The target surface covered by this binder is built from helices. One stretch mixes acidic side chains with aromatic and aliphatic ones, and another, much further along the chain, offers a histidine, an arginine, a glutamate and a tyrosine beside a few smaller residues. Both belong to a DUF2935 domain-containing protein from Bacillota.

Target sequence: MQFYYGEQMPLRILDEGEFWKHQEAEHTEVIRALVPNLEQRFVQALQEWEQELSRTQATFVQYIETAVRGGAYLQPAFYEQVLELVQFALQESEQFIMLLNQLGTESEALKHNPTAITVLNHIRRESEYFIGIARALLYSQ

Starting design, a 68-residue minibinder: QLSPKRQKMMEKFLELIDEEMPDSDEDDKQEMKDWLRRVFRHSPDFPGDDFELFLYIKIIIKIKLKKR

None of these binders has been made or tested, so every structure and outcome is computed.

The binder's second helix lies against target Phe19 and its acidic neighbours. The following loop passes target Arg125 and Tyr129, and the third helix runs from target His122 towards Val30. Each step makes script-chosen substitutions in the baseline, the best binder so far.

Problem: Do F51T and I59L leave binding intact?

Solution: No, they are predicted to impair it, and the baseline stays. In the third helix, binder Phe51 only grazes target Thr118, and threonine makes no lasting contact. Binder residue 59 meets target Leu34 as either isoleucine or leucine. These small changes do not explain the loss.

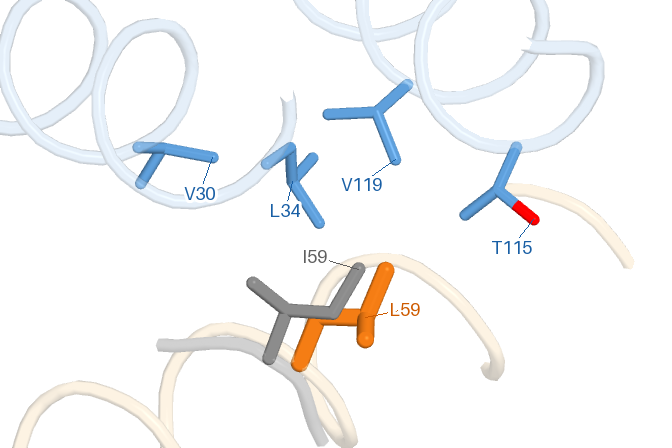
I59L near target Val30, Leu34, Thr115 and Val119, with the old side chain gray, the new one orange and target residues blue. Only one of the repeated predictions is pictured each time, with dashes for its possible hydrogen bonds; the text follows the consensus of the predictions, so the two can differ.

Problem: Do V39T, F51W and L53F compromise binding relative to the baseline?

Solution: No, predicted binding matches it, and none is kept. Binder Thr39, similar in shape to valine, still rests against target Phe19. Binder Phe53 takes over leucine's contact with target His122, while binder Trp51 finds no stable partner.

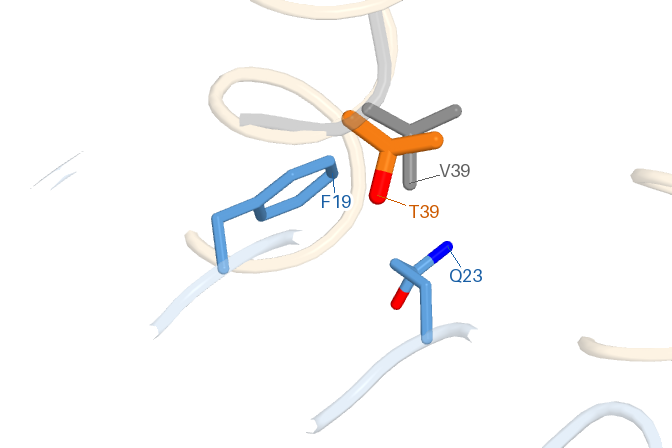
V39T beside target Phe19 and Gln23.

Problem: If F51I and E52D were made, would binding suffer?

Solution: No, it is expected to hold steady, so the baseline stands. Binder Ile51 makes no lasting contact. Binder Glu52 lies against target Thr118 and His122 and forms a salt bridge with Arg125, whereas the shorter aspartate hardly reaches them. Those contacts may therefore contribute little.

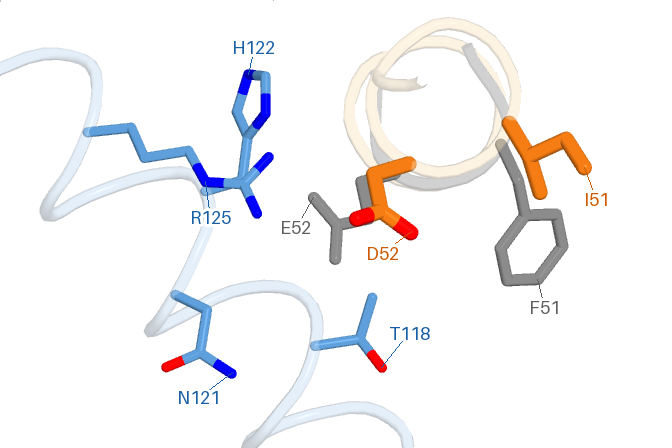
E52D and F51I with target Thr118, Asn121, His122 and Arg125.

Problem: Is the P44G variant worth pursuing for binding?

Solution: Not for binding, which is predicted to be unchanged, and it is set aside. Replacing the loop proline with glycine removes a contact with target Tyr129. Elsewhere, binder Arg41 gains a salt bridge to target Asp15, which may compensate.

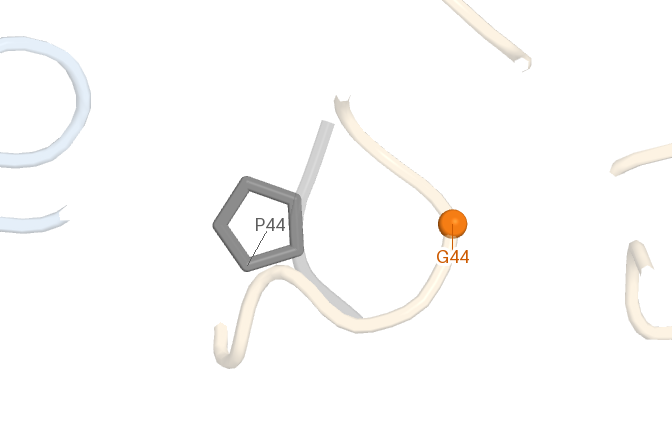
P44G, with the old binder overlaid on the new pose.

Problem: Would the P22A variant outcompete the baseline for the target?

Solution: Yes, the prediction suggests it would, and it becomes the baseline. Binder residue 22 sits in a loop and has no lasting target contact in either form. Binder Pro47 gains contact with target Tyr129, while binder Glu52 loses its hold on target Thr118. The benefit may be indirect, perhaps from freeing a backbone that proline restricts.

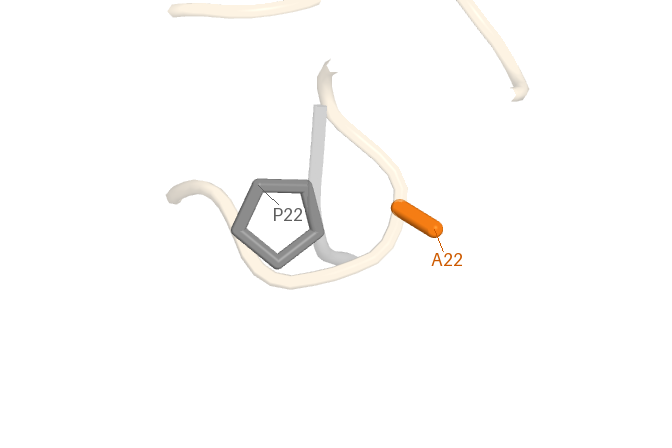
P22A, with the old binder overlaid on the new pose.

Problem: Is the combination of V39R, H42R and F46L a gain, a loss or neutral for binding?

Solution: Neutral, as modelled, and it is not carried forward. Binder Arg39 adds contact with target Trp20 and a salt bridge to Glu126. Binder Arg42 replaces histidine's hydrogen bonds to target Asp15 and Glu16 with salt bridges. However, binder Phe46 spreads across target His122, Arg125, Glu126 and Tyr129, and leucine merely brushes Arg125. The binder also shifts, and the lost loop contacts may cancel the new charge pairs.

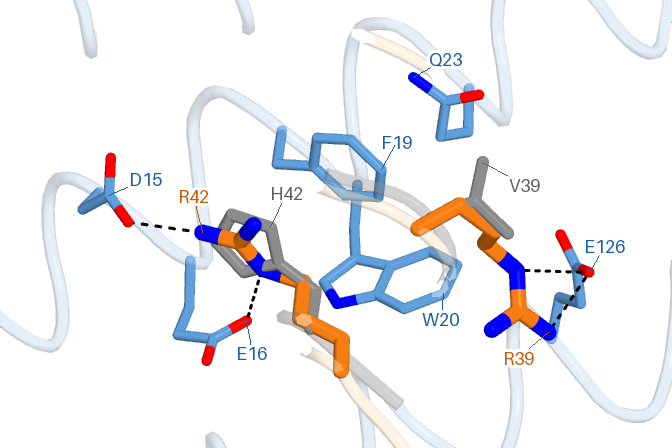
H42R and V39R among target Asp15, Glu16, Phe19, Trp20, Gln23 and Glu126.

Problem: Do P47A and L55F leave binding intact?

Solution: Yes, predicted binding is essentially untouched, and the baseline stays. Binder residue 47 trades contact with target Tyr129 for a backbone hydrogen bond to Arg125. Binder residue 55 leaves target Thr118 and only skims Glu126. The binder settles differently, apparently exchanging some contacts for others of similar value.

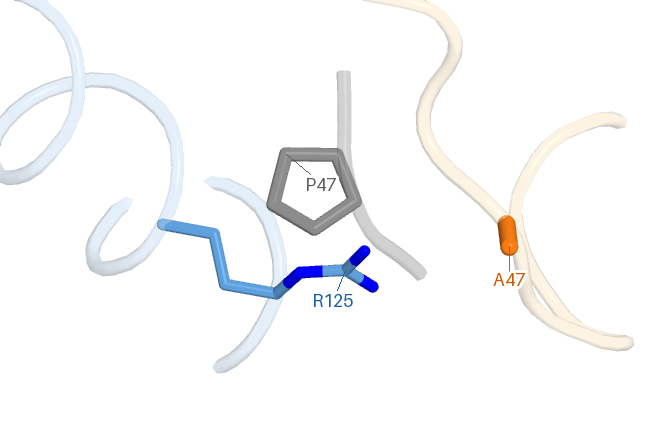
P47A near target Arg125, with the old binder overlaid on the new pose.

Problem: Do V39Y, I60V and I63V compromise binding relative to the baseline?

Solution: No, they are a predicted improvement, and all three join the baseline. Binder Val39 reaches only target Phe19. Tyrosine keeps that contact and extends to target His122 and Glu126, hydrogen bonding to both. In the third helix, the smaller Val60 loosens its contact with target Val30, and binder Val63 keeps Val30 but gives up target Ala33 and Leu34. Tyrosine's ring and polar tip look like the source of the gain, though this step does not isolate them.

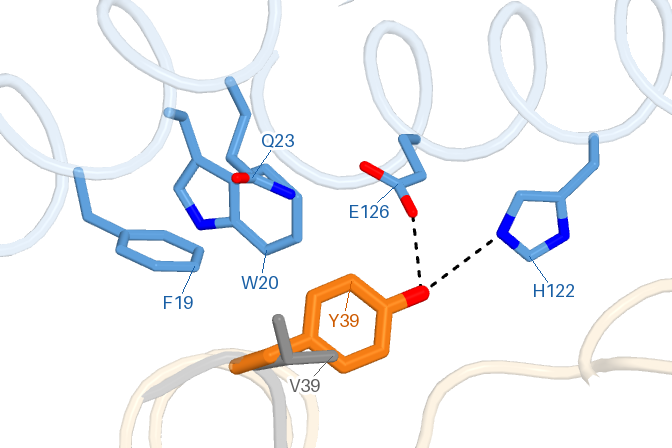
V39Y with target Phe19, Trp20, Gln23, His122 and Glu126.

Problem: If Y39H, V60I and K67R were made, would binding suffer?

Solution: Yes, it is predicted to suffer, so they are dropped. The shorter binder His39 retains target Phe19 and Glu126 but loses the hydrogen bond to His122. Binder Ile60 only grazes target Val30, and binder Arg67 pairs with target Glu26 as well as Glu29. The missing hydrogen bond is a plausible cause, although binder Ile59 and Lys64 also lose contacts.

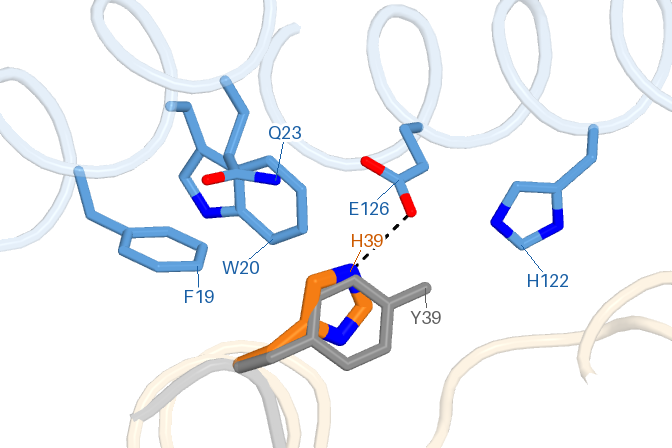
Y39H with target Phe19, Trp20, Gln23, His122 and Glu126.

Problem: Is the R38E variant worth pursuing for binding?

Solution: No, it is predicted to bind worse, and arginine stays. From the second helix, binder Arg38 forms salt bridges with target Asp15 and Glu18. Glutamate still leans on target Phe19, but loses those bridges and puts a negative charge near Asp15. As a lone substitution, it is good evidence that this acidic patch prefers a positive partner.

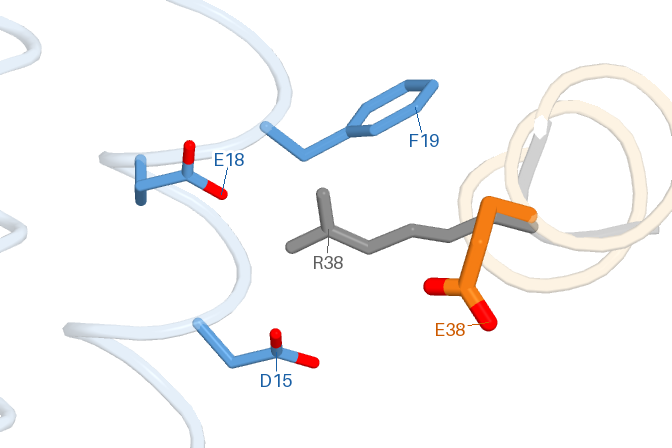
R38E facing target Asp15, Glu18 and Phe19.

Problem: Would a variant with F13M and G48D outcompete the baseline?

Solution: Yes, plausibly, given its better computed binding, and both substitutions are kept. Binder residue 13, in the first helix, has no lasting target contact either way. In the loop, Gly48 has none either, but aspartate hydrogen bonds to target His122 and forms a salt bridge with Arg125. That charge match is the likelier explanation, though Met13 could help through the binder's fold.

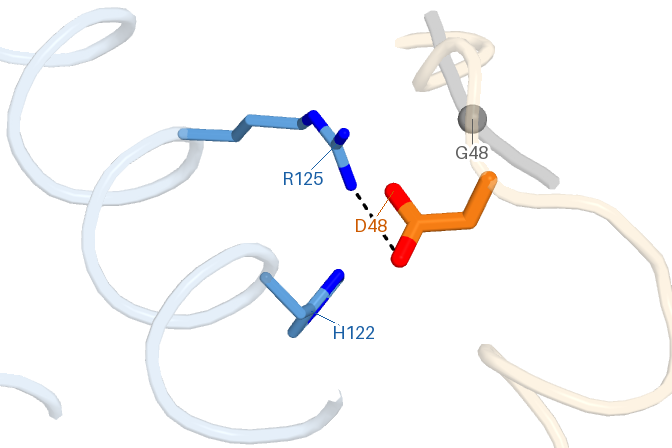
G48D beside target His122 and Arg125.

Problem: Are P44S and V60F together a gain, a loss or neutral for binding?

Solution: A predicted loss, and neither is kept. Binder Ser44 lets go of target Tyr129, while binder Phe60 presses against target Gln23, Glu26, His27 and Val30, a surface valine scarcely reaches. Since losing Pro44 is tolerated in an earlier step, the bulky ring is the stronger suspect. More contact need not mean a better fit.

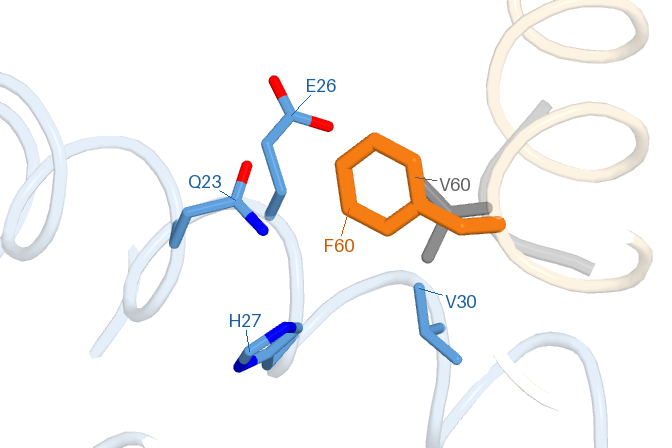
V60F against target Gln23, Glu26, His27 and Val30.

Problem: Does E52M leave binding intact?

Solution: Yes, modelled binding is essentially the same, and glutamate stays. Binder Glu52 now rests on target Thr118, and methionine extends that contact to Val119 and His122. As with aspartate earlier, the change in contact seems to matter little.

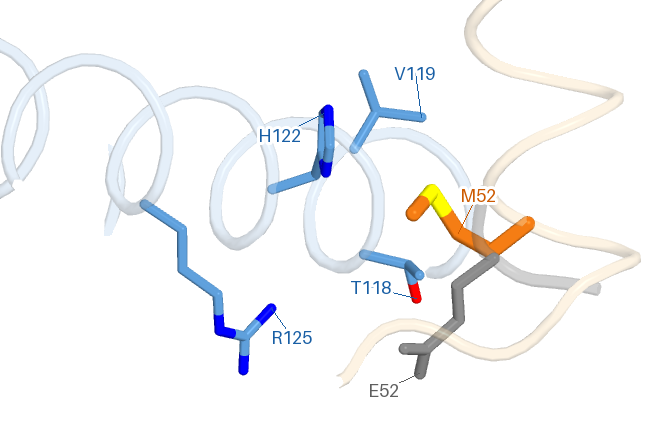
E52M with target Thr118, Val119, His122 and Arg125.

Problem: Do R38E, Y39M and Y56R compromise binding relative to the baseline?

Solution: Yes, they are predicted to compromise it and are discarded. Binder Glu38 again forfeits the salt bridges, and binder Met39 cannot reproduce tyrosine's hydrogen bonds. Binder Tyr56, in the third helix, hydrogen bonds to target Gln23, His27 and Glu126, whereas arginine finds no stable partner. The binder shifts, and its Asp48 loses target His122 and Arg125. Any of these losses could contribute.

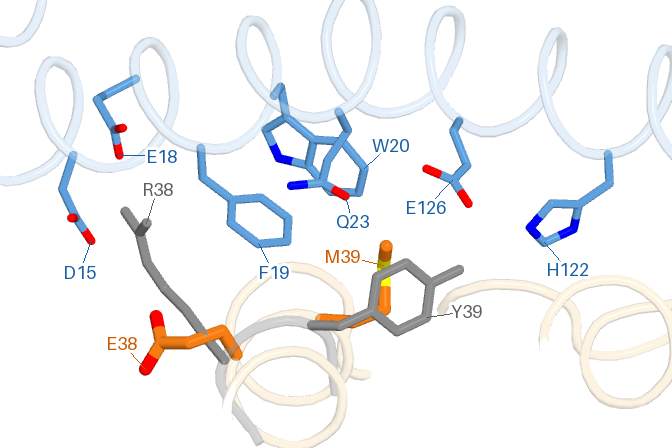
Y39M and R38E with target Asp15, Glu18, Phe19, Trp20, Gln23, His122 and Glu126.

Problem: If E52A and V63T were made, would binding suffer?

Solution: Yes, it is expected to, and the baseline stands. Binder Ala52 hardly reaches target Thr118. Binder Thr63 touches target Glu29 and Val30, bringing a hydroxyl near a hydrophobic side chain. That polarity may be the cost, since position 52 tolerates other replacements, but alanine could simply be too small.

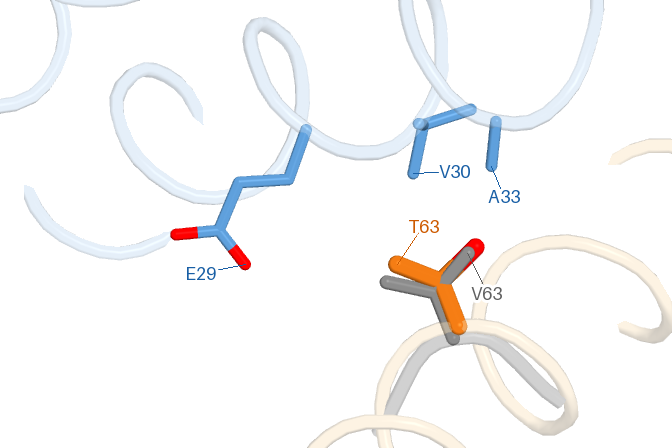
V63T beside target Glu29, Val30 and Ala33.

Problem: Is a variant with R41E, P47Y and K64H worth pursuing for binding?

Solution: No, its predicted binding is far worse, and it is rejected. Binder Glu41 loses arginine's salt bridge to target Asp15, and binder His64 loses lysine's to target Glu26. Binder Tyr47 only brushes target Arg125, where proline sits against it, and binder Tyr56 disengages from target Glu126. Removing positive charge from both interface helices may explain the large drop, though the effects cannot be separated.

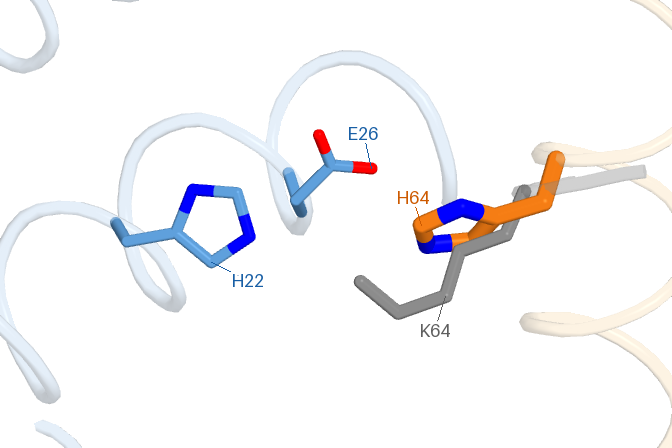
K64H near target His22 and Glu26.

The best design overall carries F13M, P22A, V39Y, G48D, I60V and I63V. It is predicted to bind far better than the start, with a confidently modelled interface.

Final sequence: QLSPKRQKMMEKMLELIDEEMADSDEDDKQEMKDWLRRYFRHSPDFPDDDFELFLYIKIVIKVKLKKR

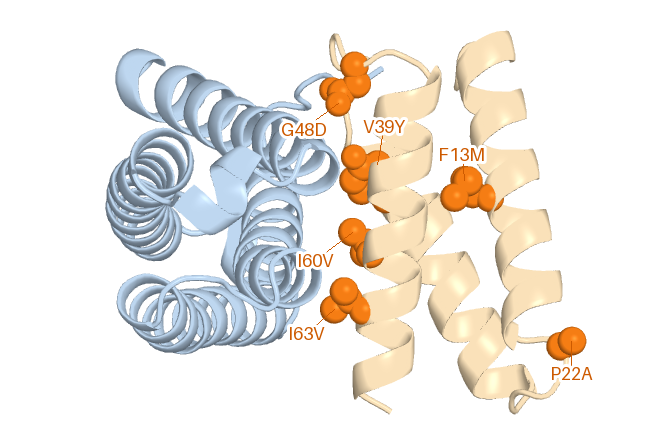
The final complex, with the target pale blue, the binder pale orange and side chains that differ from the start as orange spheres.

The predictions favor a binder that matches this target's charges patch by patch. Binder Arg38 and Arg41 face the acidic patch around target Asp15, binder Lys64 and Lys67 pair with target Glu26 and Glu29, and binder Asp48 meets target Arg125. Of these, only Arg38 is supported by a lone substitution.

At the centre, they favor aromatic side chains that also hydrogen bond. Binder Tyr39 and Tyr56 converge on target His122 and Glu126, with binder Trp35 at target Gln23 and binder His42 around target Glu16 and Phe19. Binder Phe46, Leu55, Ile59 and Val63 supply nonpolar contact, and away from the interface, alanine is preferred to proline at binder position 22.

The clearest thing to avoid is a negative charge at binder position 38. Combined substitutions also argue, less directly, against giving up the positive charges at 41 and 64, replacing either central tyrosine, or placing a bulky ring at 60 or a polar group at 63.